The target was a DUF4332 domain-containing protein from a Candidatus Lokiarchaeota archaeon, or possibly one domain of it: MEIIKYLGDLLAEKLDIKPAAARGLLKLGIMDRFGPFKVLNQLNFNDYKEVIQHEVKNRLELLEISNIEAIIEWLINSLVENQSIITLGEV

The starting binder was a nanobody (VHH): QVQLQESGGGLVQAGGSLRLSCTASGRTYLINAMGWFRQAPGKDREFVAAIFLNGGGTDNAGSVKGRFTISRDNAKNTVYLQMNSLKPEDTAVYYCAAALFAVGFGEEDFDYWGQGTQVTVSS

The two are predicted to dock like this:
Amino acid sequence: MEIIKYLGDLLAEKLDIKPAAARGLLKLGIMDRFGPFKVLNQLNFNDYKEVIQHEVKNRLELLEISNIEAIIEWLINSLVENQSIITLGEV
Amino acid sequence: QVQLQESGGGLVQAGGSLRLSCTASGRTYLINAMGWFRQAPGKDREFVAAIFLNGGGTDNAGSVKGRFTISRDNAKNTVYLQMNSLKPEDTAVYYCAAALFAVGFGEEDFDYWGQGTQVTVSS
């Protein structure tokens, strides 16, 4: 689960929360889109991008966090820069 | 930052009841779950009960099912553990825990911990 750990650690700094909580937010977003039983190593780059742009964004909006658009854009750029971590999930 | 304060511990006779309270302060709007763990002397800390604050349900350890009930008062940022039919083996320090974005109730899901409140059940 290296991409979730990588993005979660960076998101934790942006939100000033613990890394485990930020990884939880990402996992909850995945569960929102795909349900609670989706095997995470089956997710591809587009799956993560869609989750970030929609399900993670929705959760941040419900919490009334400021600068959501900047956070989402930053997460997407970080995802793009680290695509190699995801390729193992296409198996 | 989230701070947790437990209260309601004490000494009680077997068969009796206690109600623990845990109040959260700080960035409480980020908390999605709260719960209770306990640690008896010489033992590992163990899960007792937890609740998702926004309707995701509750869970209890098997050893306390039917005897302990977790509930919440979101207006007060407080959760309660009602402990009935107490047994000497329930003697422990009870820790409140809070999670941001928890997916479950494992110990690793909880980010913030209180200092604990002692519960002692005499035979």

The site was largely helical and hydrophobic, formed by target Ile17, Ala20, Ala21, Gly24, Leu25, Leu28, Met31, Leu62 and Leu63, alongside charged Lys18, Lys27 and Glu64. The nanobody met it with two loops, CDR1 and CDR3. Numbering is sequential along each chain and follows no antibody scheme.

All structures and binding outcomes here were computer predictions, not measurements. Each variant made swaps in the baseline, the best binder so far, and was compared with it.

## Variant 1: positions 27, 102 and 111

The swaps were Arg27 to Tyr, Ala102 to Trp and Asp111 to Val. In CDR1, Arg27 had hydrogen-bonded to the backbone of target Leu15 and Asp16. In CDR3, Ala102 had grazed target Leu28, while Asp111 lay against target Lys18 and made a backbone hydrogen bond with it.

The variant scored below the baseline and could not be placed reliably on the target. Lost hydrogen bonds or crowding by tryptophan may have contributed.

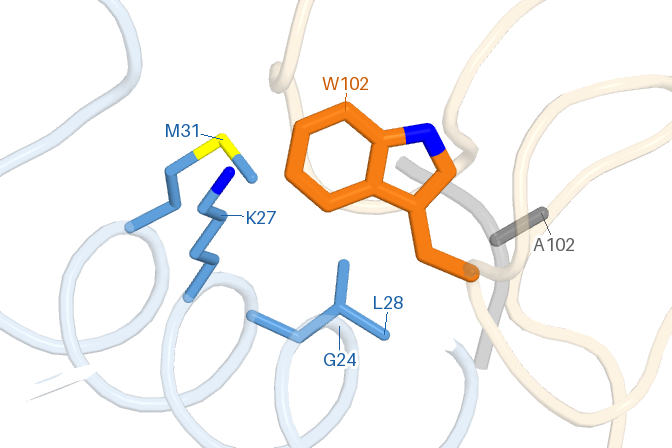
Ala102 to Trp, with the old side chain gray, the new one orange, and target Gly24, Lys27, Leu28 and Met31 blue. Dashes in these pictures mark polar contacts in a single prediction; only those that persist from model to model count as bonds in the text.

## Variant 2: positions 55 and 103

Gly55 to Asp changed a CDR2 residue with no steady contact, and Val103 to Ile enlarged one resting on target Leu28 and Met31. Predicted affinity decreased. The binding geometry was uncertain, and the effects of added charge and added bulk could not be separated.

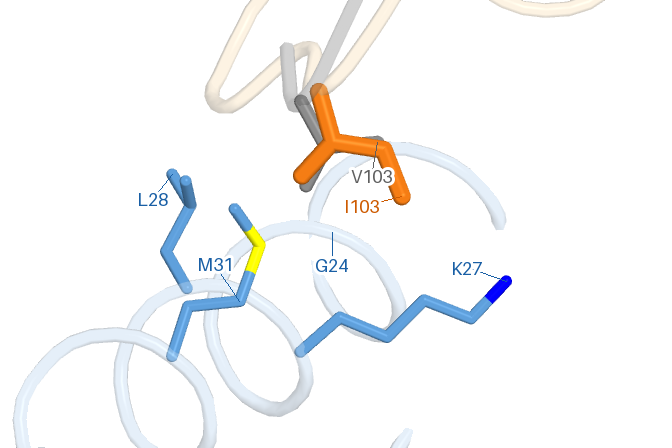
Val103 to Ile beside target Gly24, Lys27, Leu28 and Met31.

## Variant 3: positions 108 and 109

Glu108 to Asp and Asp109 to Glu exchanged neighbouring acids in CDR3. Glu108 had brushed target Ala20, and Asp109 had no regular partner. The predicted effect was about neutral, so the baseline stayed. Neither new residue held a contact, which probably explains why their lengths mattered little here.

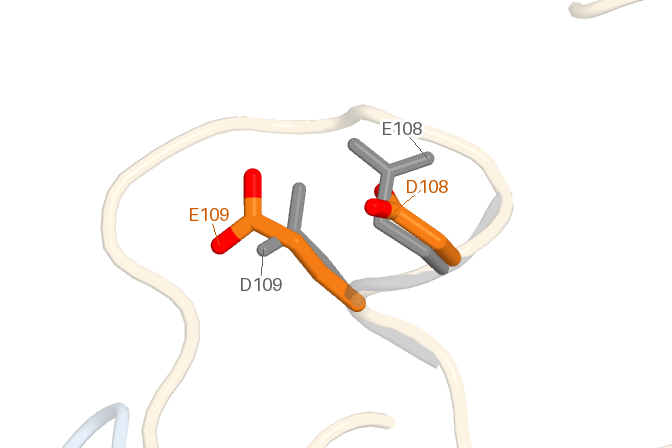
Glu108 to Asp and Asp109 to Glu, with no target residue close enough to draw.

## Variant 4: positions 27 and 101

Arg27 to Leu removed the side chain bonded to the target backbone. Phe101 to Arg replaced a ring lying among target Ile17, Ala21, Gly24, Leu25, Leu28 and Leu63. The pair came out behind in the prediction, without a dependable pose. Burying charge among hydrophobic residues is costly, making Arg101 a plausible contributor.

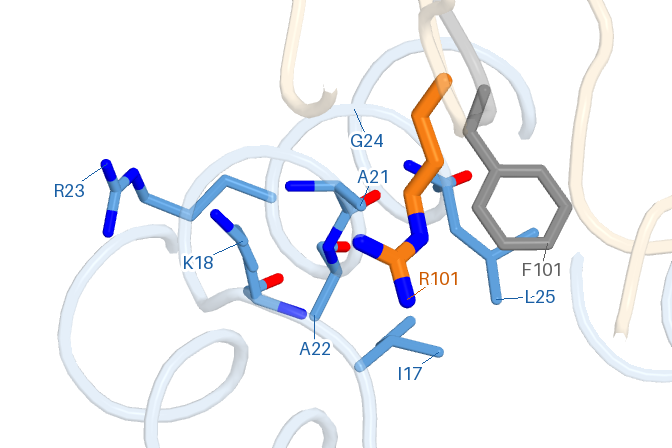
Phe101 to Arg, overlaid on the baseline pose, near target Ile17, Ala21, Gly24 and Leu25.

## Variant 5: positions 101 and 102

Phe101 to Tyr added a hydroxyl to the ring in that hydrophobic patch, while Ala102 to Tyr enlarged a residue just reaching target Leu28. The predicted effect was negative, and the complex was poorly defined. The hydroxyl may have lacked a partner, or the second ring may have lacked room.

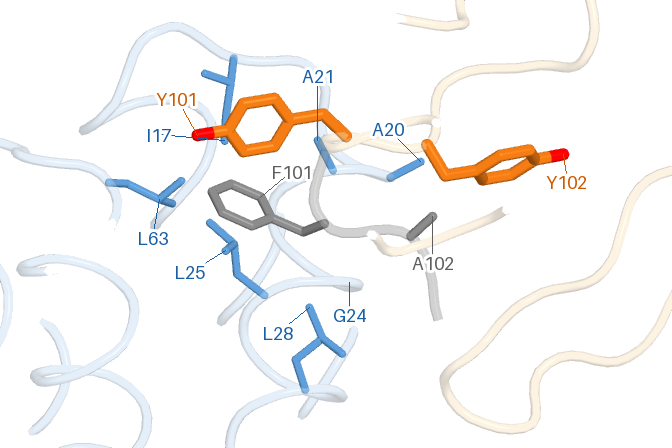
Phe101 to Tyr and Ala102 to Tyr near target Ala21, Leu25, Leu28 and Leu63.

## Variant 6: positions 108, 109 and 111

Glu108 to Asp and Asp109 to Glu returned, joined by Asp111 to Leu. Of the old residues, only Asp111 had made substantial contact, with target Lys18. This variant scored far above the baseline and replaced it.

The pose shifted. Leu111 settled on target Ile17 and Ala21, Asp108 formed a salt bridge with target Lys18, and Glu109 met target Ala20. Binder Arg27 now hydrogen-bonded to the backbone of target Leu62 and Leu63, and binder Leu30 gained contact with target Leu62. Meanwhile, binder Leu100 left target Ile17 and Ala21, and Phe101 also left that isoleucine.

Because the acid exchange alone had been neutral, Leu111 made the difference in this background. It probably offered a better hydrophobic fit, favouring a pose in which the acids could reach the target.

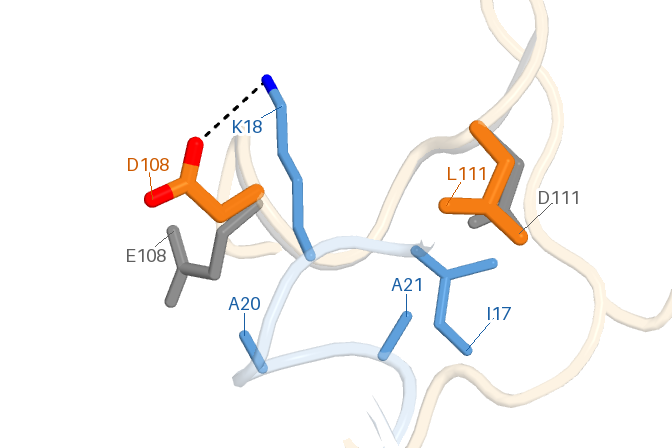
Asp111 to Leu and Glu108 to Asp near target Ile17, Lys18, Ala20 and Ala21, with the old binder overlaid on the new pose.

## Variant 7: positions 29, 103 and 111

Tyr29 to Trp, Val103 to Leu and Leu111 to Trp all added bulk. Tyr29 had skimmed target Leu62 and Glu64, Val103 had sat on target Gly24, Lys27 and Leu28, and Leu111 had covered target Ile17 and Ala21. Predicted affinity decreased sharply, and no trustworthy arrangement emerged. One or more replacements may have been too large.

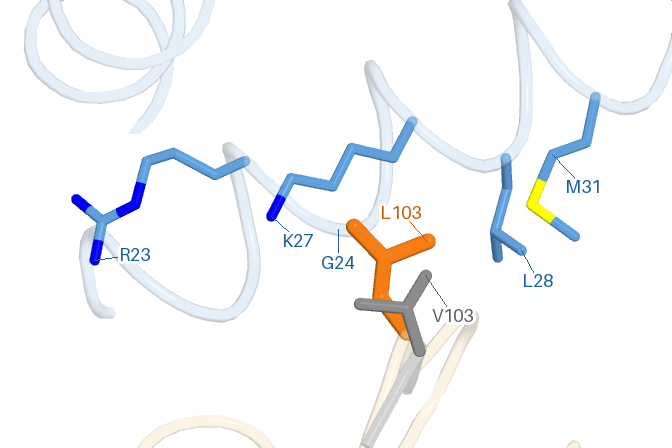
Val103 to Leu, overlaid on the baseline pose, near target Gly24, Lys27 and Leu28.

## Variant 8: positions 103 and 108

Val103 to Thr made the residue on target Gly24, Lys27 and Leu28 more polar, and Asp108 to Glu lengthened the partner of target Lys18. The variant came out far behind in the prediction.

Thr103 lost target Gly24, while Glu108 kept the salt bridge but not the packing. Binder Arg27 lost its bond to target Leu63, Glu109 left target Ala20, and Leu111 left target Ile17. A hydroxyl in place of a methyl may have loosened the fit, though the longer acid could also have contributed.

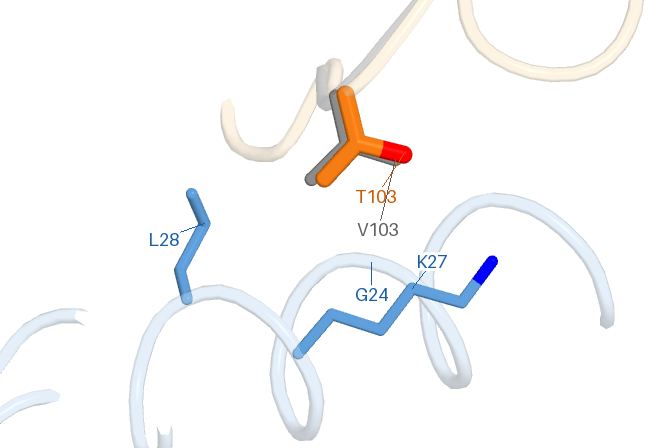
Val103 to Thr beside target Gly24, Lys27 and Leu28.

## Variant 9: positions 103 and 111

Val103 to Thr was paired with Leu111 to His, altering the contacts around target Leu28 and Ile17, respectively. The predicted effect was strongly negative, with the binder's placement unresolved. Both swaps brought polar atoms to largely nonpolar contacts, where shedding water would probably go unrewarded.

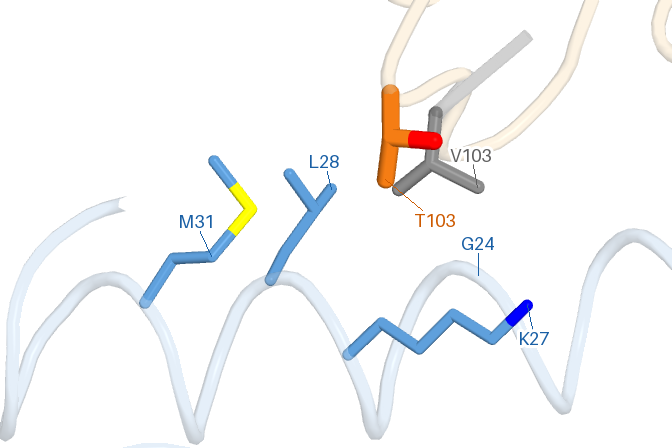
Val103 to Thr near target Gly24, Lys27, Leu28 and Met31.

## Variant 10: positions 106 and 108

Gly106 to Ser changed a residue without a stable contact, and Asp108 to Glu again lengthened the acid on target Lys18. The variant scored about level with the baseline and was not kept.

Ser106 grazed target Ala20, Glu108 made only glancing contacts without the salt bridge, and binder Phe101 lost target Leu28. The contacts did not explain this tolerance. It pointed toward threonine as the problem in variant 8, unless serine offset a cost here.

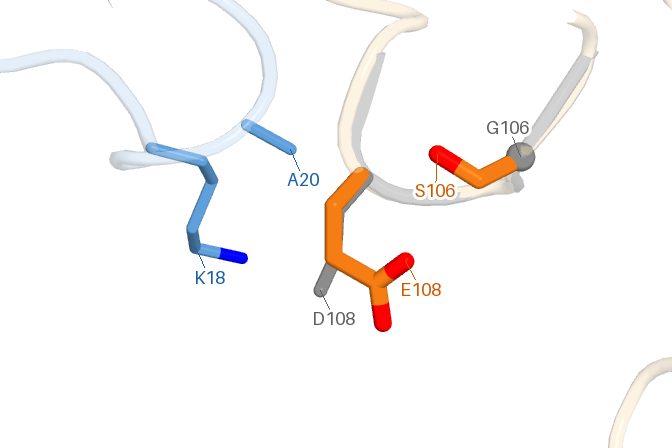
Asp108 to Glu and Gly106 to Ser near target Lys18 and Ala20.

## Variant 11: positions 27 and 101

The swaps were Arg27 to Val and Phe101 to Ile. Arg27 had bonded to the backbone of target Leu62 and Leu63 and formed a salt bridge with target Glu64. Phe101 had rested on target Gly24, Leu25, Leu28 and Leu63.

Predicted affinity decreased greatly, and the pose was unreliable. Valine cannot supply arginine's polar bonds, and isoleucine lacks a broad ring, so either loss could have mattered.

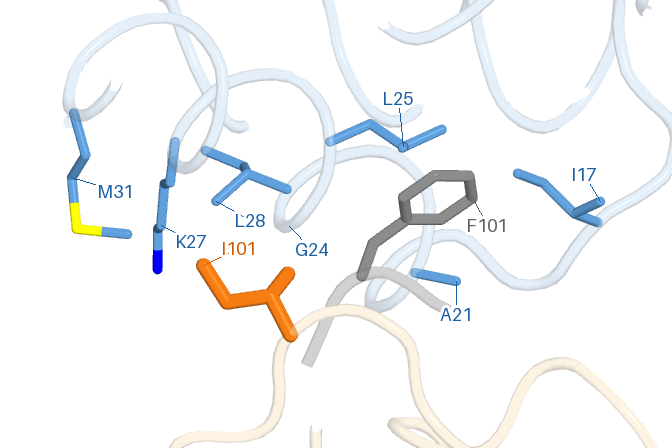
Phe101 to Ile near target Ala21, Gly24, Leu25 and Leu28.

## Variant 12: positions 29 and 103

Tyr29 to Phe removed a hydroxyl from a residue brushing target Leu62 and Glu64. Val103 to Ile extended the side chain on target Gly24, Lys27 and Leu28. The pair came out ahead in the prediction and became the baseline.

Phe29 held no steady contact, and Ile103 lay on target Lys27 and Leu28, so the contacts offered no clear explanation. Ile103 had also appeared in unsuccessful variant 2, but with another companion swap and before the pose shifted.

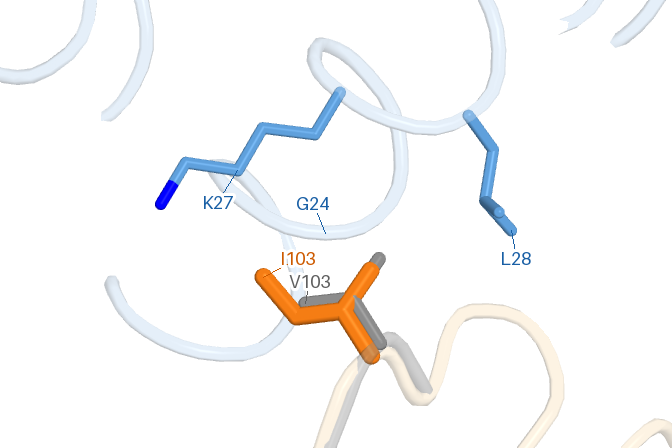
Val103 to Ile beside target Gly24, Lys27 and Leu28.

## Variant 13: positions 102 and 103

Ala102 to Gly trimmed a residue lightly touching target Leu28, and Ile103 to Arg replaced one against target Lys27 and Leu28. This variant scored far below the baseline, with no convincing pose. The target lysine may have repelled arginine, while glycine may have made the loop too flexible.

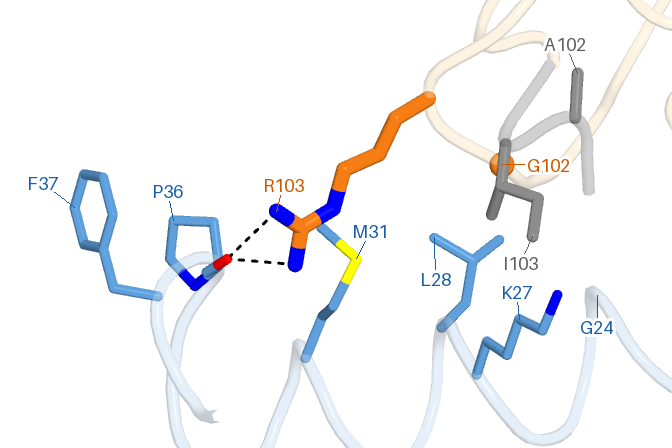
Ile103 to Arg and Ala102 to Gly near target Gly24, Lys27, Leu28 and Met31.

## Variant 14: positions 30 and 101

Leu30 to Arg accompanied Phe101 to Ile. Leu30 had leaned on target Leu62 and Leu63, and Phe101 on target Ala21, Gly24, Leu25, Leu28 and Leu63. The predicted effect was large and negative. No clear binding mode emerged, but both swaps plausibly disrupted hydrophobic packing around target Leu63.

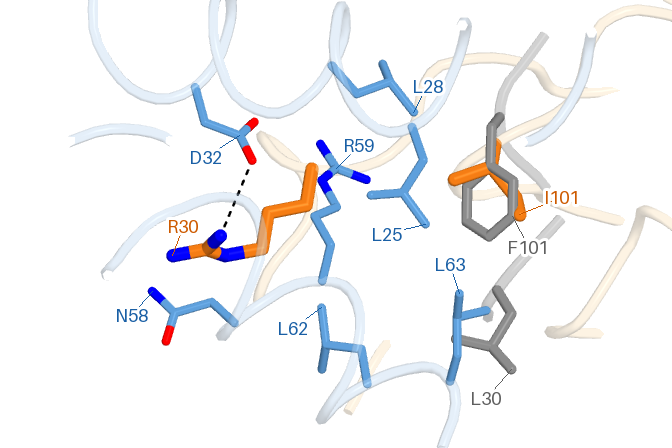
Phe101 to Ile and Leu30 to Arg near target Leu25, Leu28, Leu62 and Leu63.

## Variant 15: positions 104 and 106

Gly104 to Asp and Gly106 to Ser replaced CDR3 glycines that had no consistent target contact. Predicted affinity increased, and both swaps were carried forward.

Asp104 found no steady partner and Ser106 only brushed target Ala20, but binder Ile103 gained contact with target Gly24. Replacing flexible glycines may have steadied the loop, though neither swap was tested alone.

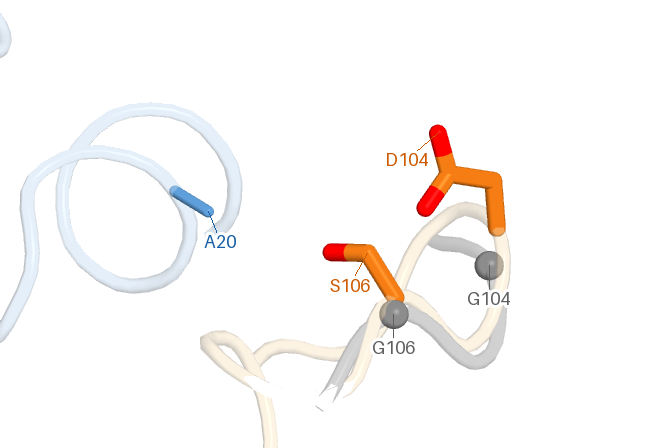
Gly106 to Ser and Gly104 to Asp, with target Ala20.

## Variant 16: positions 100, 101 and 111

This variant combined Leu100 to Tyr, Phe101 to Ser and Leu111 to Phe. Leu100 had skimmed target Leu28 and Leu63, Phe101 had occupied the central hydrophobic patch, and Leu111 had covered target Ile17 and Ala21.

It came out far behind in the prediction, its orientation uncertain. Serine probably left a gap that rings added elsewhere could not fill.

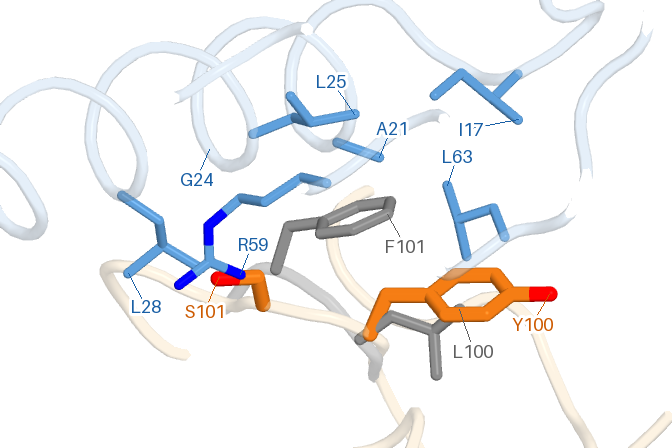
Phe101 to Ser and Leu100 to Tyr, overlaid on the baseline pose, near target Leu25, Leu28 and Leu63.

## Variant 17: positions 103, 108 and 109

The swaps were Ile103 to Val, Asp108 to Glu and Glu109 to Ala. Ile103 had touched target Gly24, Lys27 and Leu28, while the acids had met target Lys18 and Ala20, respectively. Predicted affinity decreased steeply, leaving no dependable structure. Several small losses of fit along CDR3 may have added up.

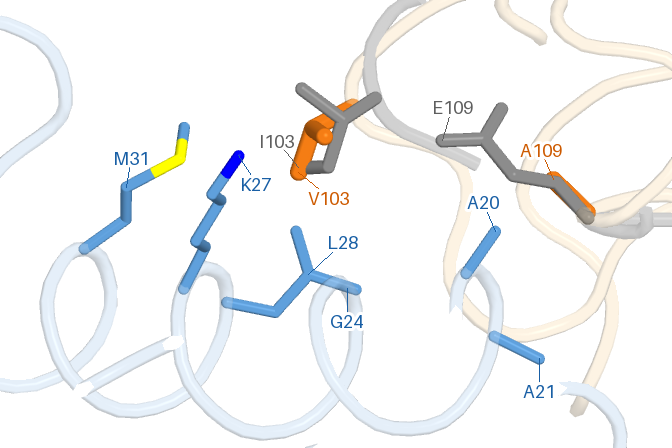
Ile103 to Val and Glu109 to Ala near target Ala20, Gly24, Lys27 and Leu28.

## Variant 18: positions 27 and 111

Arg27 to Tyr replaced the partner of target Glu64 and the Leu62 backbone. Leu111 to Ile moved the branch point of the side chain on target Ile17 and Ala21. The variant scored far below the baseline.

Tyr27 only grazed target Glu64, with both the hydrogen bond and the salt bridge gone. Ile111 kept target Ala21 but lost Ile17. Charge at one position and shape at the other may both have mattered.

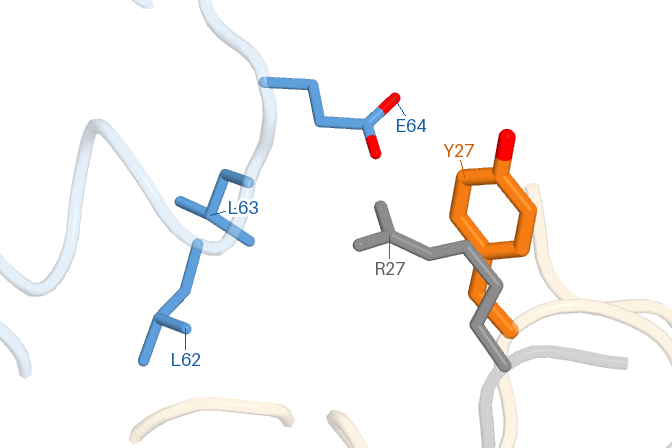
Arg27 to Tyr beside target Leu62, Leu63 and Glu64.

## Variant 19: positions 27 and 108

Arg27 to Leu and Asp108 to Trp replaced the residues salt-bridged to target Glu64 and Lys18, respectively. The predicted effect was strongly negative, and the binder could not be positioned with confidence. Hydrophobic side chains probably suited these charged edges poorly.

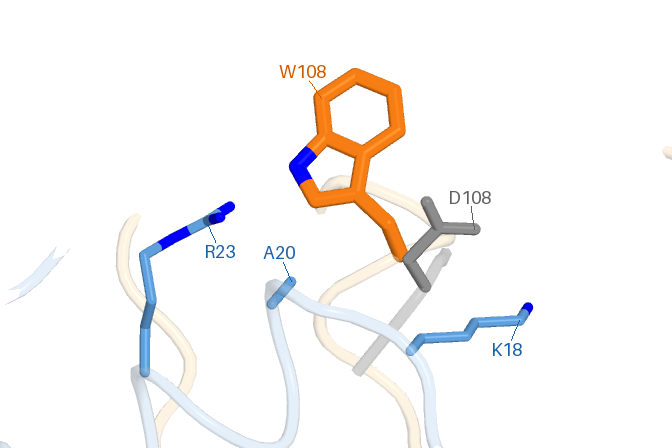
Asp108 to Trp near target Lys18, Ala20 and Arg23.

## The best design and what the target favoured

Variant 15 was the best overall, far ahead of the start in the prediction: QVQLQESGGGLVQAGGSLRLSCTASGRTFLINAMGWFRQAPGKDREFVAAIFLNGGGTDNAGSVKGRFTISRDNAKNTVYLQMNSLKPEDTAVYYCAAALFAIDFSEDEFLYWGQGTQVTVSS

It carried Glu108 to Asp, Asp109 to Glu and Asp111 to Leu from variant 6, Tyr29 to Phe and Val103 to Ile from variant 12, and its own Gly104 to Asp and Gly106 to Ser.

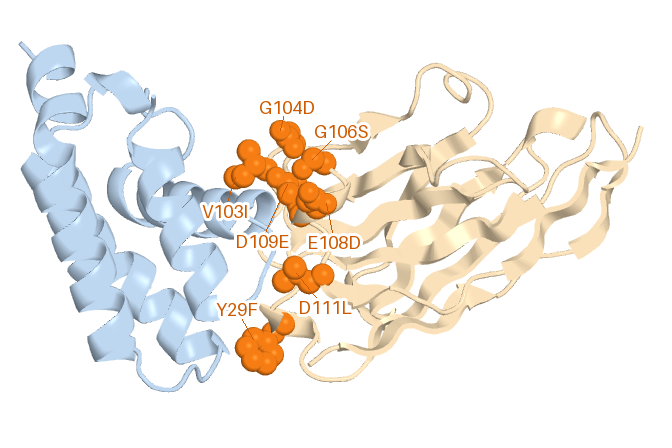
The final complex, with the target pale blue, the binder pale orange and side chains that differ from the start as orange spheres.

The predictions favoured a closely fitted hydrophobic centre. Binder Phe101 covered the patch around target Leu25, Leu28 and Leu63, supported by medium-sized aliphatic side chains: Leu30 on target Leu62 and Leu63, Ile103 on target Gly24, Lys27 and Leu28, and Leu111 on target Ile17 and Ala21.

At the edges they favoured complementary charges, with binder Arg27 reaching target Glu64 and the Leu62 backbone, and Asp108 pairing with target Lys18, although one variant lost that bridge without a net cost. Binder Glu109 added packing on target Ala20, and small polar residues at 104 and 106 may have supported the loop.

The predictions argued against replacing binder Arg27 or Phe101, putting polar or charged residues at 30, 103 or 111, and adding large rings at 102, 108 or 111. Those swaps were always made alongside others, so each warning remains an inference from combinations.